Student: Which surface does this binder cover? The target is molybdenum cofactor biosynthesis protein MoaE from Actinomycetes, and the design is an 86-residue minibinder.

Target sequence: MIRTALTERPLDVAAHVAELDDPRSGAVATFVGRVRDHDPGVTGEVVGLDYSAHPDAADVLRTIAEQHATRDDVLGLVVSHRVGTLAVGDVAIVAAVSTAHRAEAFTVCRELVEHVKAELPVWKRELLADGSHVWVGSA

Starting binder: NKGFFSLWRELQKGMKYMTKIQQKLANNKEFVEILDELMETREPKKFAEIAEKLLKILRKSKLLDSDERKFVHKFGKAVEKFKKEQ

Predicted structure:
Amino acid sequence: MIRTALTERPLDVAAHVAELDDPRSGAVATFVGRVRDHDPGVTGEVVGLDYSAHPDAADVLRTIAEQHATRDDVLGLVVSHRVGTLAVGDVAIVAAVSTAHRAEAFTVCRELVEHVKAELPVWKRELLADGSHVWVGSA
Amino acid sequence: NKGFFSLWRELQKGMKYMTKIQQKLANNKEFVEILDELMETREPKKFAEIAEKLLKILRKSKLLDSDERKFVHKFGKAVEKFKKEQ
């Protein structure tokens, strides 16, 4: 089972885990990425951000997810990335990977997230407390 | 559009330089407005046109360091390649 989404809607972490309901699944590893009030490359307090995506970003996310979902021991894989306007503390990405045993769940989940952060064609406009903004790349 | 994705990717790879350039050019209203327009545009030909306007400003600036100028040169080549392939 594989499910991907690029969405403006708030992400539900528990729902992502619940989708991975294969009775063979002894482990589910989950990553939750949140908007922070600090970016080392930016001066000032971050109060929110806008995620913007290339028109093909949903297809790219699916392609990345498929590469990881075909690995040995992966029973299910769900990944969503939010786009549009987010406040500090909002969930920007959820990834969940189910496997029979915990070691592969953690390994695949980590590598999936690193791959998404490296290659998903998004950039963001960080909204600062002083009312200004800065365009930054993904990471 | 495969060509547009390559152009987007080139800008994305250089965004660490563009973030620093934004700090240096924060008081240049023309730069700020053109950069905002570029980052918000998704139509490929219009994206390339706006990128050329941005590149003209960047090439004239005396504030960019050598790595930032290398990025500007490389991004400029990507825009030229995209336009030739249209």

Tutor: Its helices cover strands bearing the target's Trp123 and Trp135, along with loops around His54 and Pro121. Every effect on binding here is a computed judgment of a predicted interface, so neither structures nor outcomes are measured. Each candidate is compared with the current lead, initially the starting binder.

Student: Binder Arg9 rests against target Glu119 and hydrogen-bonds to its backbone. What does Arg9 to Lys do?

Tutor: It is computed to be neutral, so Arg9 stays. Lysine keeps the backbone bond and forms a salt bridge with Glu119, which suggests that the two long, positive side chains serve about equally well.

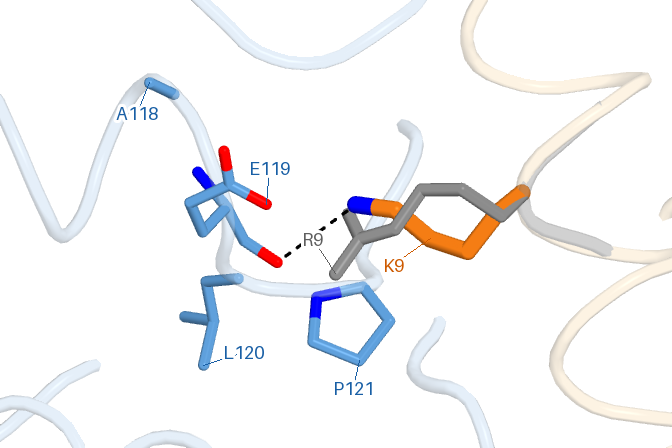
Arg9 to Lys beside target Glu119 and Pro121, with the old side chain gray, the new one orange and target residues blue. These views use one predicted model apiece and draw its polar contacts as dashes; the text counts only contacts that most of the models share.

Student: And Phe4 to Gln? That ring, in the first helix, lies against target His54 and Pro55.

Tutor: The substitution is expected to reduce affinity. Glutamine finds no steady partner, and binder Phe5 loses target Val60 and Pro121. New hydrogen bonds from binder Gln23 to target Thr43 apparently cannot replace that packing.

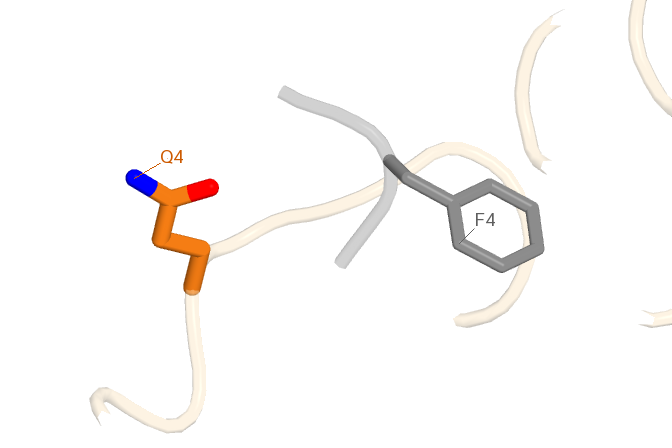
Phe4 to Gln, with the old binder laid onto the new pose and no target residue close enough to draw.

Student: Consider Met15 to Ile, Gln22 to Met and Met39 to Val. Met15 covers target Trp135 through Gly137, Gln22 touches Val134 and Trp135 and bonds to the latter's backbone, and Met39 contacts both tryptophans.

Tutor: Together they are computed to be strongly unfavorable. The binder cannot be placed with confidence, so there are no reliable new contacts to interpret, and no single substitution can be blamed.

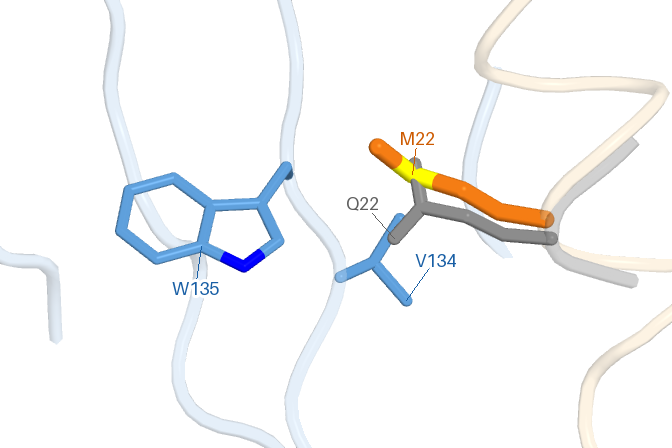
Gln22 to Met near target Val134 and Trp135, with the candidate laid onto the earlier design's pose.

Student: What about Phe5 to Ser, Gln12 to Ile and Met39 to Phe? Phe5 sits against target His54, Val60 and Pro121, Gln12 bonds to the backbone of Leu120 and Val122, and Met39 spans the tryptophans.

Tutor: This candidate is expected to reduce affinity. Ser5 has no stable contact, Ile12 only grazes target Val122, and Phe39 keeps both tryptophans but lacks Met39's backbone hydrogen bond to Trp123. Lost packing and lost bonds may both contribute.

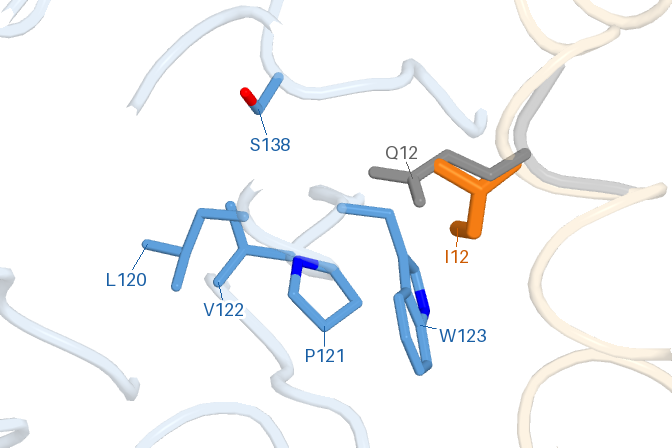
Gln12 to Ile beside target Leu120, Pro121, Val122 and Trp123.

Student: Take Trp8 to Asn, Thr19 to Phe and Asp36 to Leu. Trp8 nestles among target Ala53, His54, Pro121 and Trp123. Thr19 touches target Val136 and bonds to the Trp135 backbone, while Asp36 bonds to His133 and Trp135.

Tutor: A large reduction in affinity is expected, and the binding position becomes uncertain. Removing a broad ring and two hydrogen-bonding side chains at once plausibly leaves too little to locate the binder.

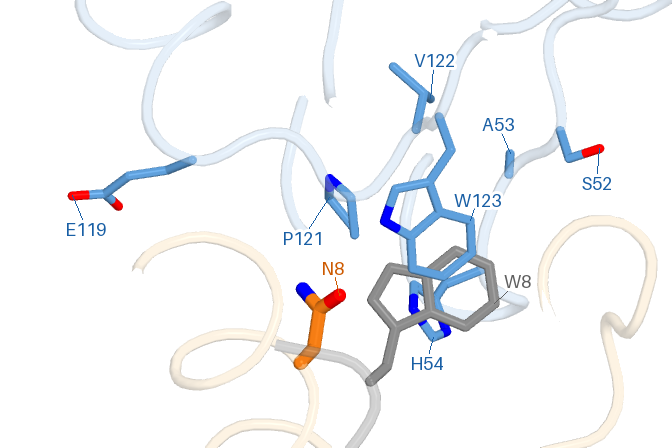
Trp8 to Asn among target Ala53, His54, Pro121 and Trp123.

Student: Suppose those first two sites get Trp8 to Val and Thr19 to Val, along with Lys13 to Arg. Lys13 has no steady target contact.

Tutor: That is computed to be highly unfavorable. Arg13 gains a salt bridge to target Glu119, but Val8 misses Ala53, Val19 lacks the bond to Trp135, and binder Phe5 leaves His54 and Pro121. Valine resembles threonine in shape but has no hydroxyl, which may explain part of the cost.

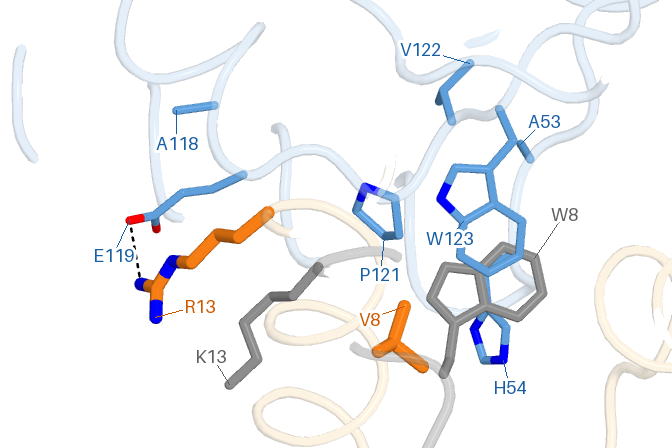
Trp8 to Val and Lys13 to Arg, with target His54, Glu119, Pro121 and Trp123.

Student: Binder Leu11 leans on target Trp123. How does Leu11 to Phe fare?

Tutor: It is expected to reduce affinity sharply. Phe11 makes no lasting contact, and the salt bridge from binder Glu40 to target Arg125 disappears. The larger, rigid ring probably does not fit where leucine does.

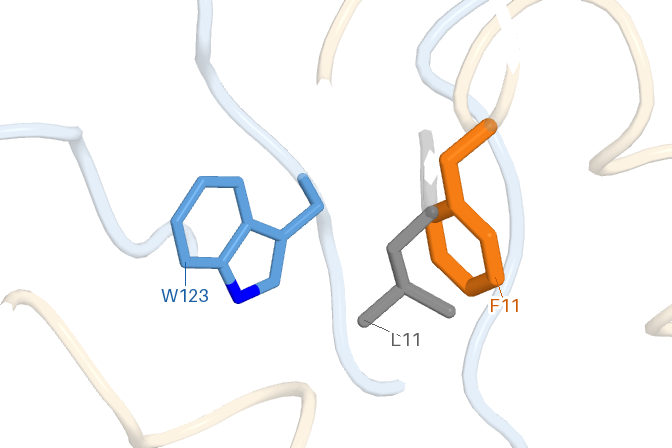
Leu11 to Phe beside target Trp123.

Student: What of Phe5 to Ala alone, at the site facing target His54, Val60 and Pro121?

Tutor: The computed effect is unfavorable. Alanine seems too short to reach that patch, and neighboring contacts go too, including the bond from binder Arg9 to the target's Glu119 backbone.

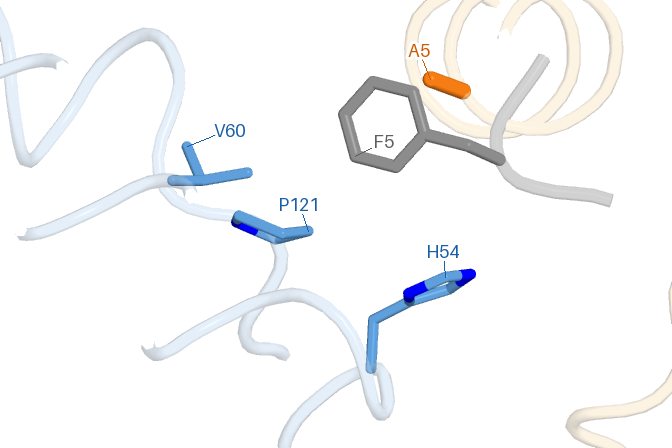
Phe5 to Ala near target His54, Val60 and Pro121.

Student: And Met39 to Ile? This second-helix methionine touches both target tryptophans, and its backbone bonds to Trp123.

Tutor: It is computed to be very unfavorable. Isoleucine still touches both rings, but the hydrogen bond is gone. Branching near the backbone may fit poorly here, though the contacts hardly explain so large an effect.

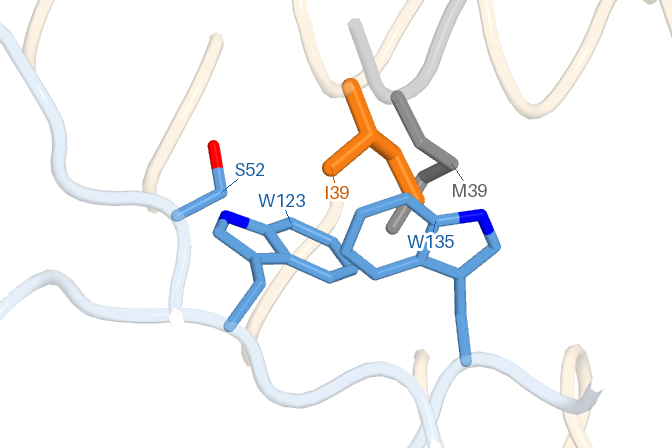
Met39 to Ile with target Ser52, Trp123 and Trp135.

Student: How about Gln12 to Val, Thr19 to Lys and Met39 to Gln? The first two originals bond to the target's backbone, and the methionine lies against its tryptophans.

Tutor: The set is expected to reduce affinity greatly, and no dependable binding arrangement emerges. Altering two backbone partners while putting a polar amide against the rings could be responsible, but their shares are unknown.

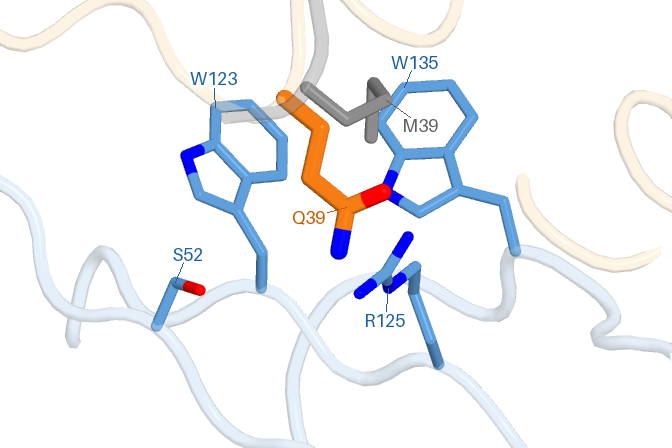
Met39 to Gln near target Trp123, Arg125 and Trp135.

Student: What happens with Trp8 to Tyr, Leu11 to Phe and Asp36 to Glu? Trp8 and Leu11 share target Trp123, and Asp36 bonds to His133 and Trp135.

Tutor: The combination is computed to be unfavorable. Tyr8 bonds to the backbone of target Leu120 and Val122, while binder Gln12 loses its Leu120 bond. Glu36 keeps both partners, and Phe11 again has none. Tyrosine may be competing with Gln12 for the same backbone groups.

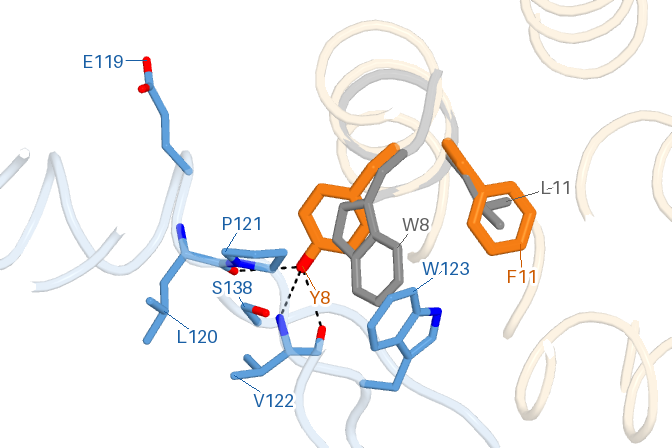
Trp8 to Tyr and Leu11 to Phe near target Leu120 through Trp123, with the old binder laid onto the new pose.

Student: Then Trp8 to Phe, Gln12 to Met and Gln23 to Leu? Trp8 and Gln12 meet the target around Pro121, whereas Gln23 just brushes target Gly41 and Thr43.

Tutor: Reduced affinity is expected. Phe8 misses target Ala53, Met12 exchanges the backbone bonds for contact with Trp123, and Leu23 remains peripheral. Binder Leu11 also loses Trp123, and binder Glu40 its salt bridge, so the cost may be spread out.

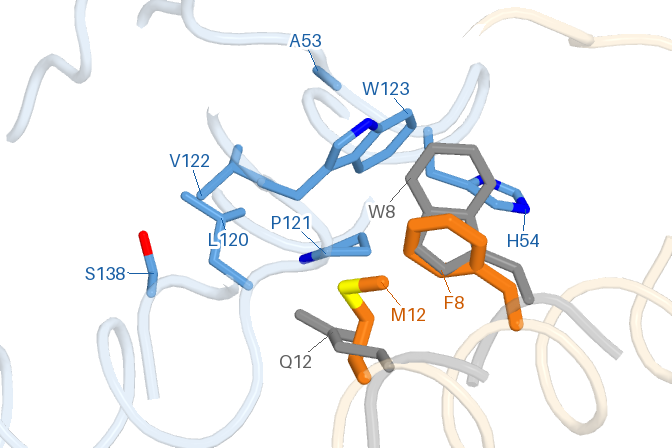
Trp8 to Phe and Gln12 to Met among target His54, Pro121, Val122 and Trp123.

Student: Consider Arg9 to Gln, Thr19 to Val and Arg42 to Met. The originals bond to the target's backbone at Glu119, Trp135 and Ala53, respectively.

Tutor: This is computed to be unfavorable. All three bonds vanish, although Val19 still touches target Val136, and Met42, in a binder loop, rests on Ala53 and Pro55. Nonpolar contact apparently does not compensate here.

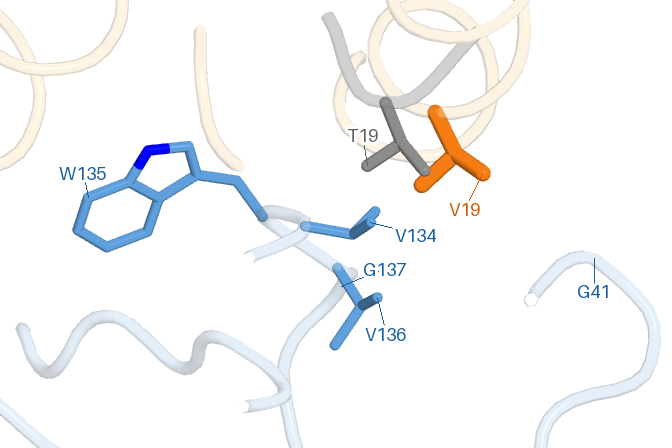
Thr19 to Val beside target Val134, Trp135 and Val136.

Student: What about Phe5 to Leu, Trp8 to Phe and Gln12 to Leu? Both rings touch target His54 and Pro121, and Gln12 bonds to the backbone on either side of that proline.

Tutor: Affinity is expected to stay about the same, so the starting binder remains the current lead. Leu5 touches target His54 and Pro121, Phe8 meets His54 and Trp123, and Leu12 covers Pro121 and Trp123. In this combination, hydrophobic packing may offset the missing hydrogen bonds.

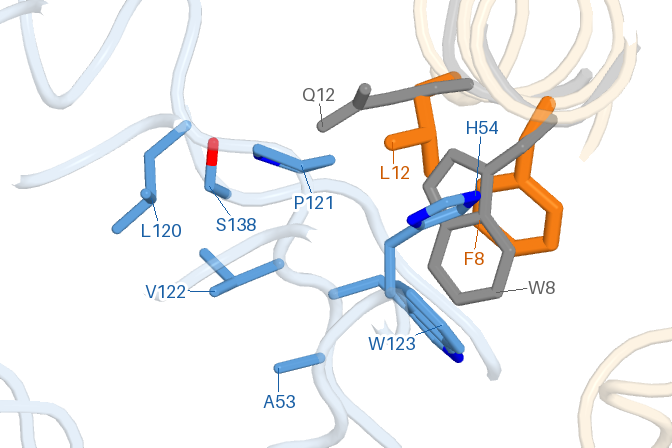
Trp8 to Phe and Gln12 to Leu with target His54, Pro121 and Trp123.

Student: And Phe5 to Gln, replacing the ring against target His54, Val60 and Pro121?

Tutor: That substitution is computed to be unfavorable. Glutamine leaves the patch and only skims target Asp56, suggesting that this position needs nonpolar character as well as reach.

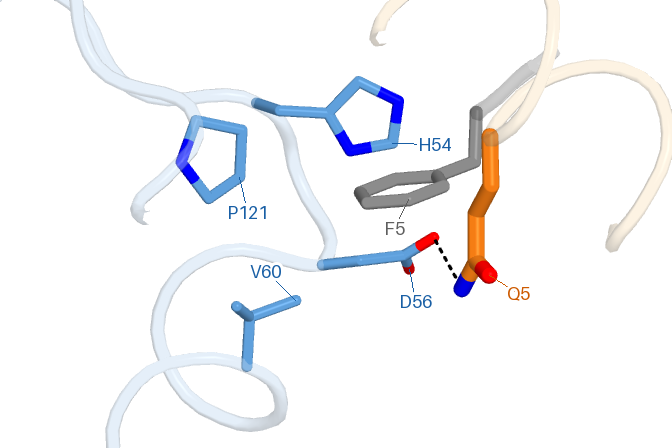
Phe5 to Gln near target His54, Asp56, Val60 and Pro121.

Student: Binder Gln22 touches target Val134 and Trp135 and bonds to the Trp135 backbone. What does Gln22 to Phe do?

Tutor: It is expected to reduce affinity substantially. The ring lies against target His133, Val134 and Trp135 but cannot make the hydrogen bond, and binder Glu40 loses its salt bridge. The amide's directional bond probably matters more than added surface.

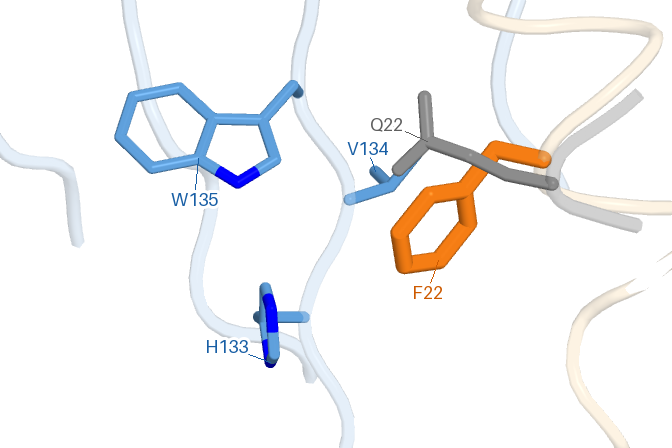
Gln22 to Phe beside target His133, Val134 and Trp135.

Student: Take Phe4 to Val, Phe5 to Ile and Arg42 to Lys. The rings share target His54, while Arg42 touches Pro55 and bonds to the Ala53 backbone.

Tutor: The computed result is unfavorable. Lys42 preserves the bond, but Val4 scarcely reaches target His54, and Ile5 touches only that residue. The shorter, branched side chains seem to cover too little of the patch.

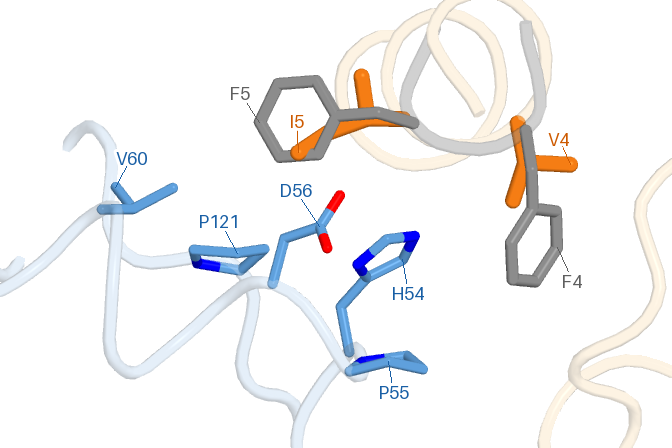
Phe5 to Ile and Phe4 to Val near target His54, Pro55, Val60 and Pro121.

Student: How does Arg9 to Met fare, given arginine's packing and backbone bond with target Glu119?

Tutor: It is expected to enhance affinity, and this candidate becomes the current lead. Met9 lies against both Glu119 and Pro121 of the target. Binder Gln12 gains contact with Trp123, although binder Met39 loses its backbone bond. A flexible, nonpolar chain reaching the proline ring may suit this spot better than a charge.

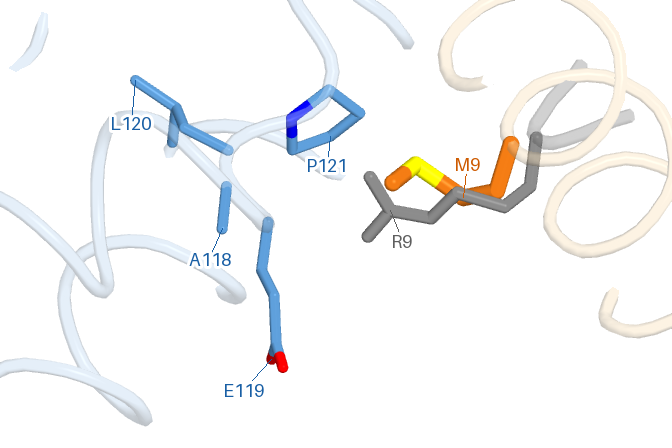
Arg9 to Met beside target Glu119, Leu120 and Pro121.

Student: With Met9 in place, what about Lys2 to Pro, Phe5 to Leu and Lys13 to Arg? Neither lysine has a steady contact, and Phe5 still meets target His54, Val60 and Pro121.

Tutor: The set is computed to be favorable and is carried into the current lead. Leu5 keeps all three partners and adds a hydrogen bond from its own backbone to His54, while binder Trp8 gains target Val122. Pro2 has no steady contact, and Arg13 just grazes target Glu119. Leucine may let the helix settle more snugly, but the credit belongs to the three substitutions together.

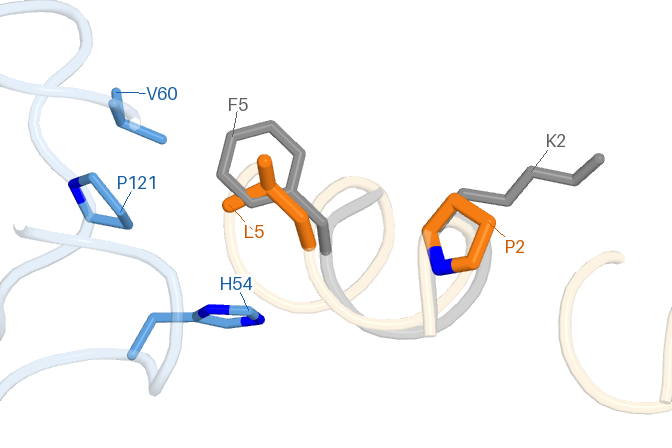
Phe5 to Leu and Lys2 to Pro, with target His54, Val60 and Pro121.

Student: Which design is best overall?

Tutor: That one, carrying Lys2 to Pro, Phe5 to Leu, Arg9 to Met and Lys13 to Arg. Together they are expected to enhance affinity greatly over the start, and the interface is predicted with confidence.

Final binder: NPGFLSLWMELQRGMKYMTKIQQKLANNKEFVEILDELMETREPKKFAEIAEKLLKILRKSKLLDSDERKFVHKFGKAVEKFKKEQ

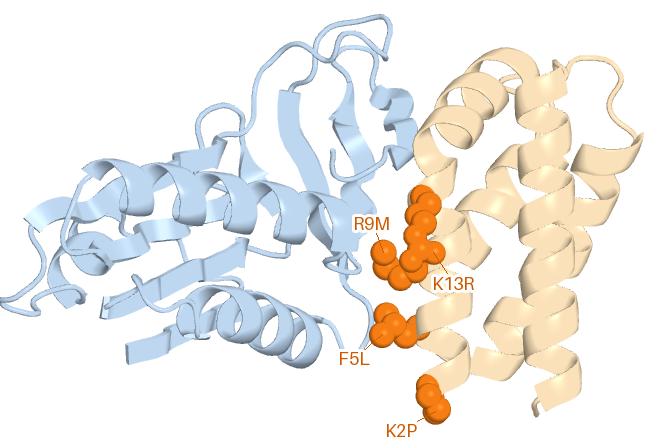
The whole final complex, with the target pale blue, the binder pale orange and side chains that differ from the start as orange spheres.

Student: So what does this target want from a binder?

Tutor: The predictions favor nonpolar cover around target His54, Pro55 and Pro121, supplied by an aromatic ring at binder position 4, leucine or phenylalanine at 5, tryptophan at 8 and methionine at 9. Against the target's two tryptophans, the favored design places hydrophobic Leu11, Met15, Leu35, Met39 and Phe47, though Leu35 and Phe47 are never varied.

They also favor polar side chains that bond to the target's backbone, namely binder Gln12, Thr19, Gln22 and Arg42. The evidence is clearest for Gln22, while Gln12 is replaceable in one combination. Acidic binder residues complete the interface, with Asp36 bonding to target His133 and Trp135, and Glu40 pairing with Arg125.

The predictions argue against small or polar residues at binder position 5, glutamine at 4, phenylalanine at 11 or 22, and isoleucine in place of the flexible methionine at 39.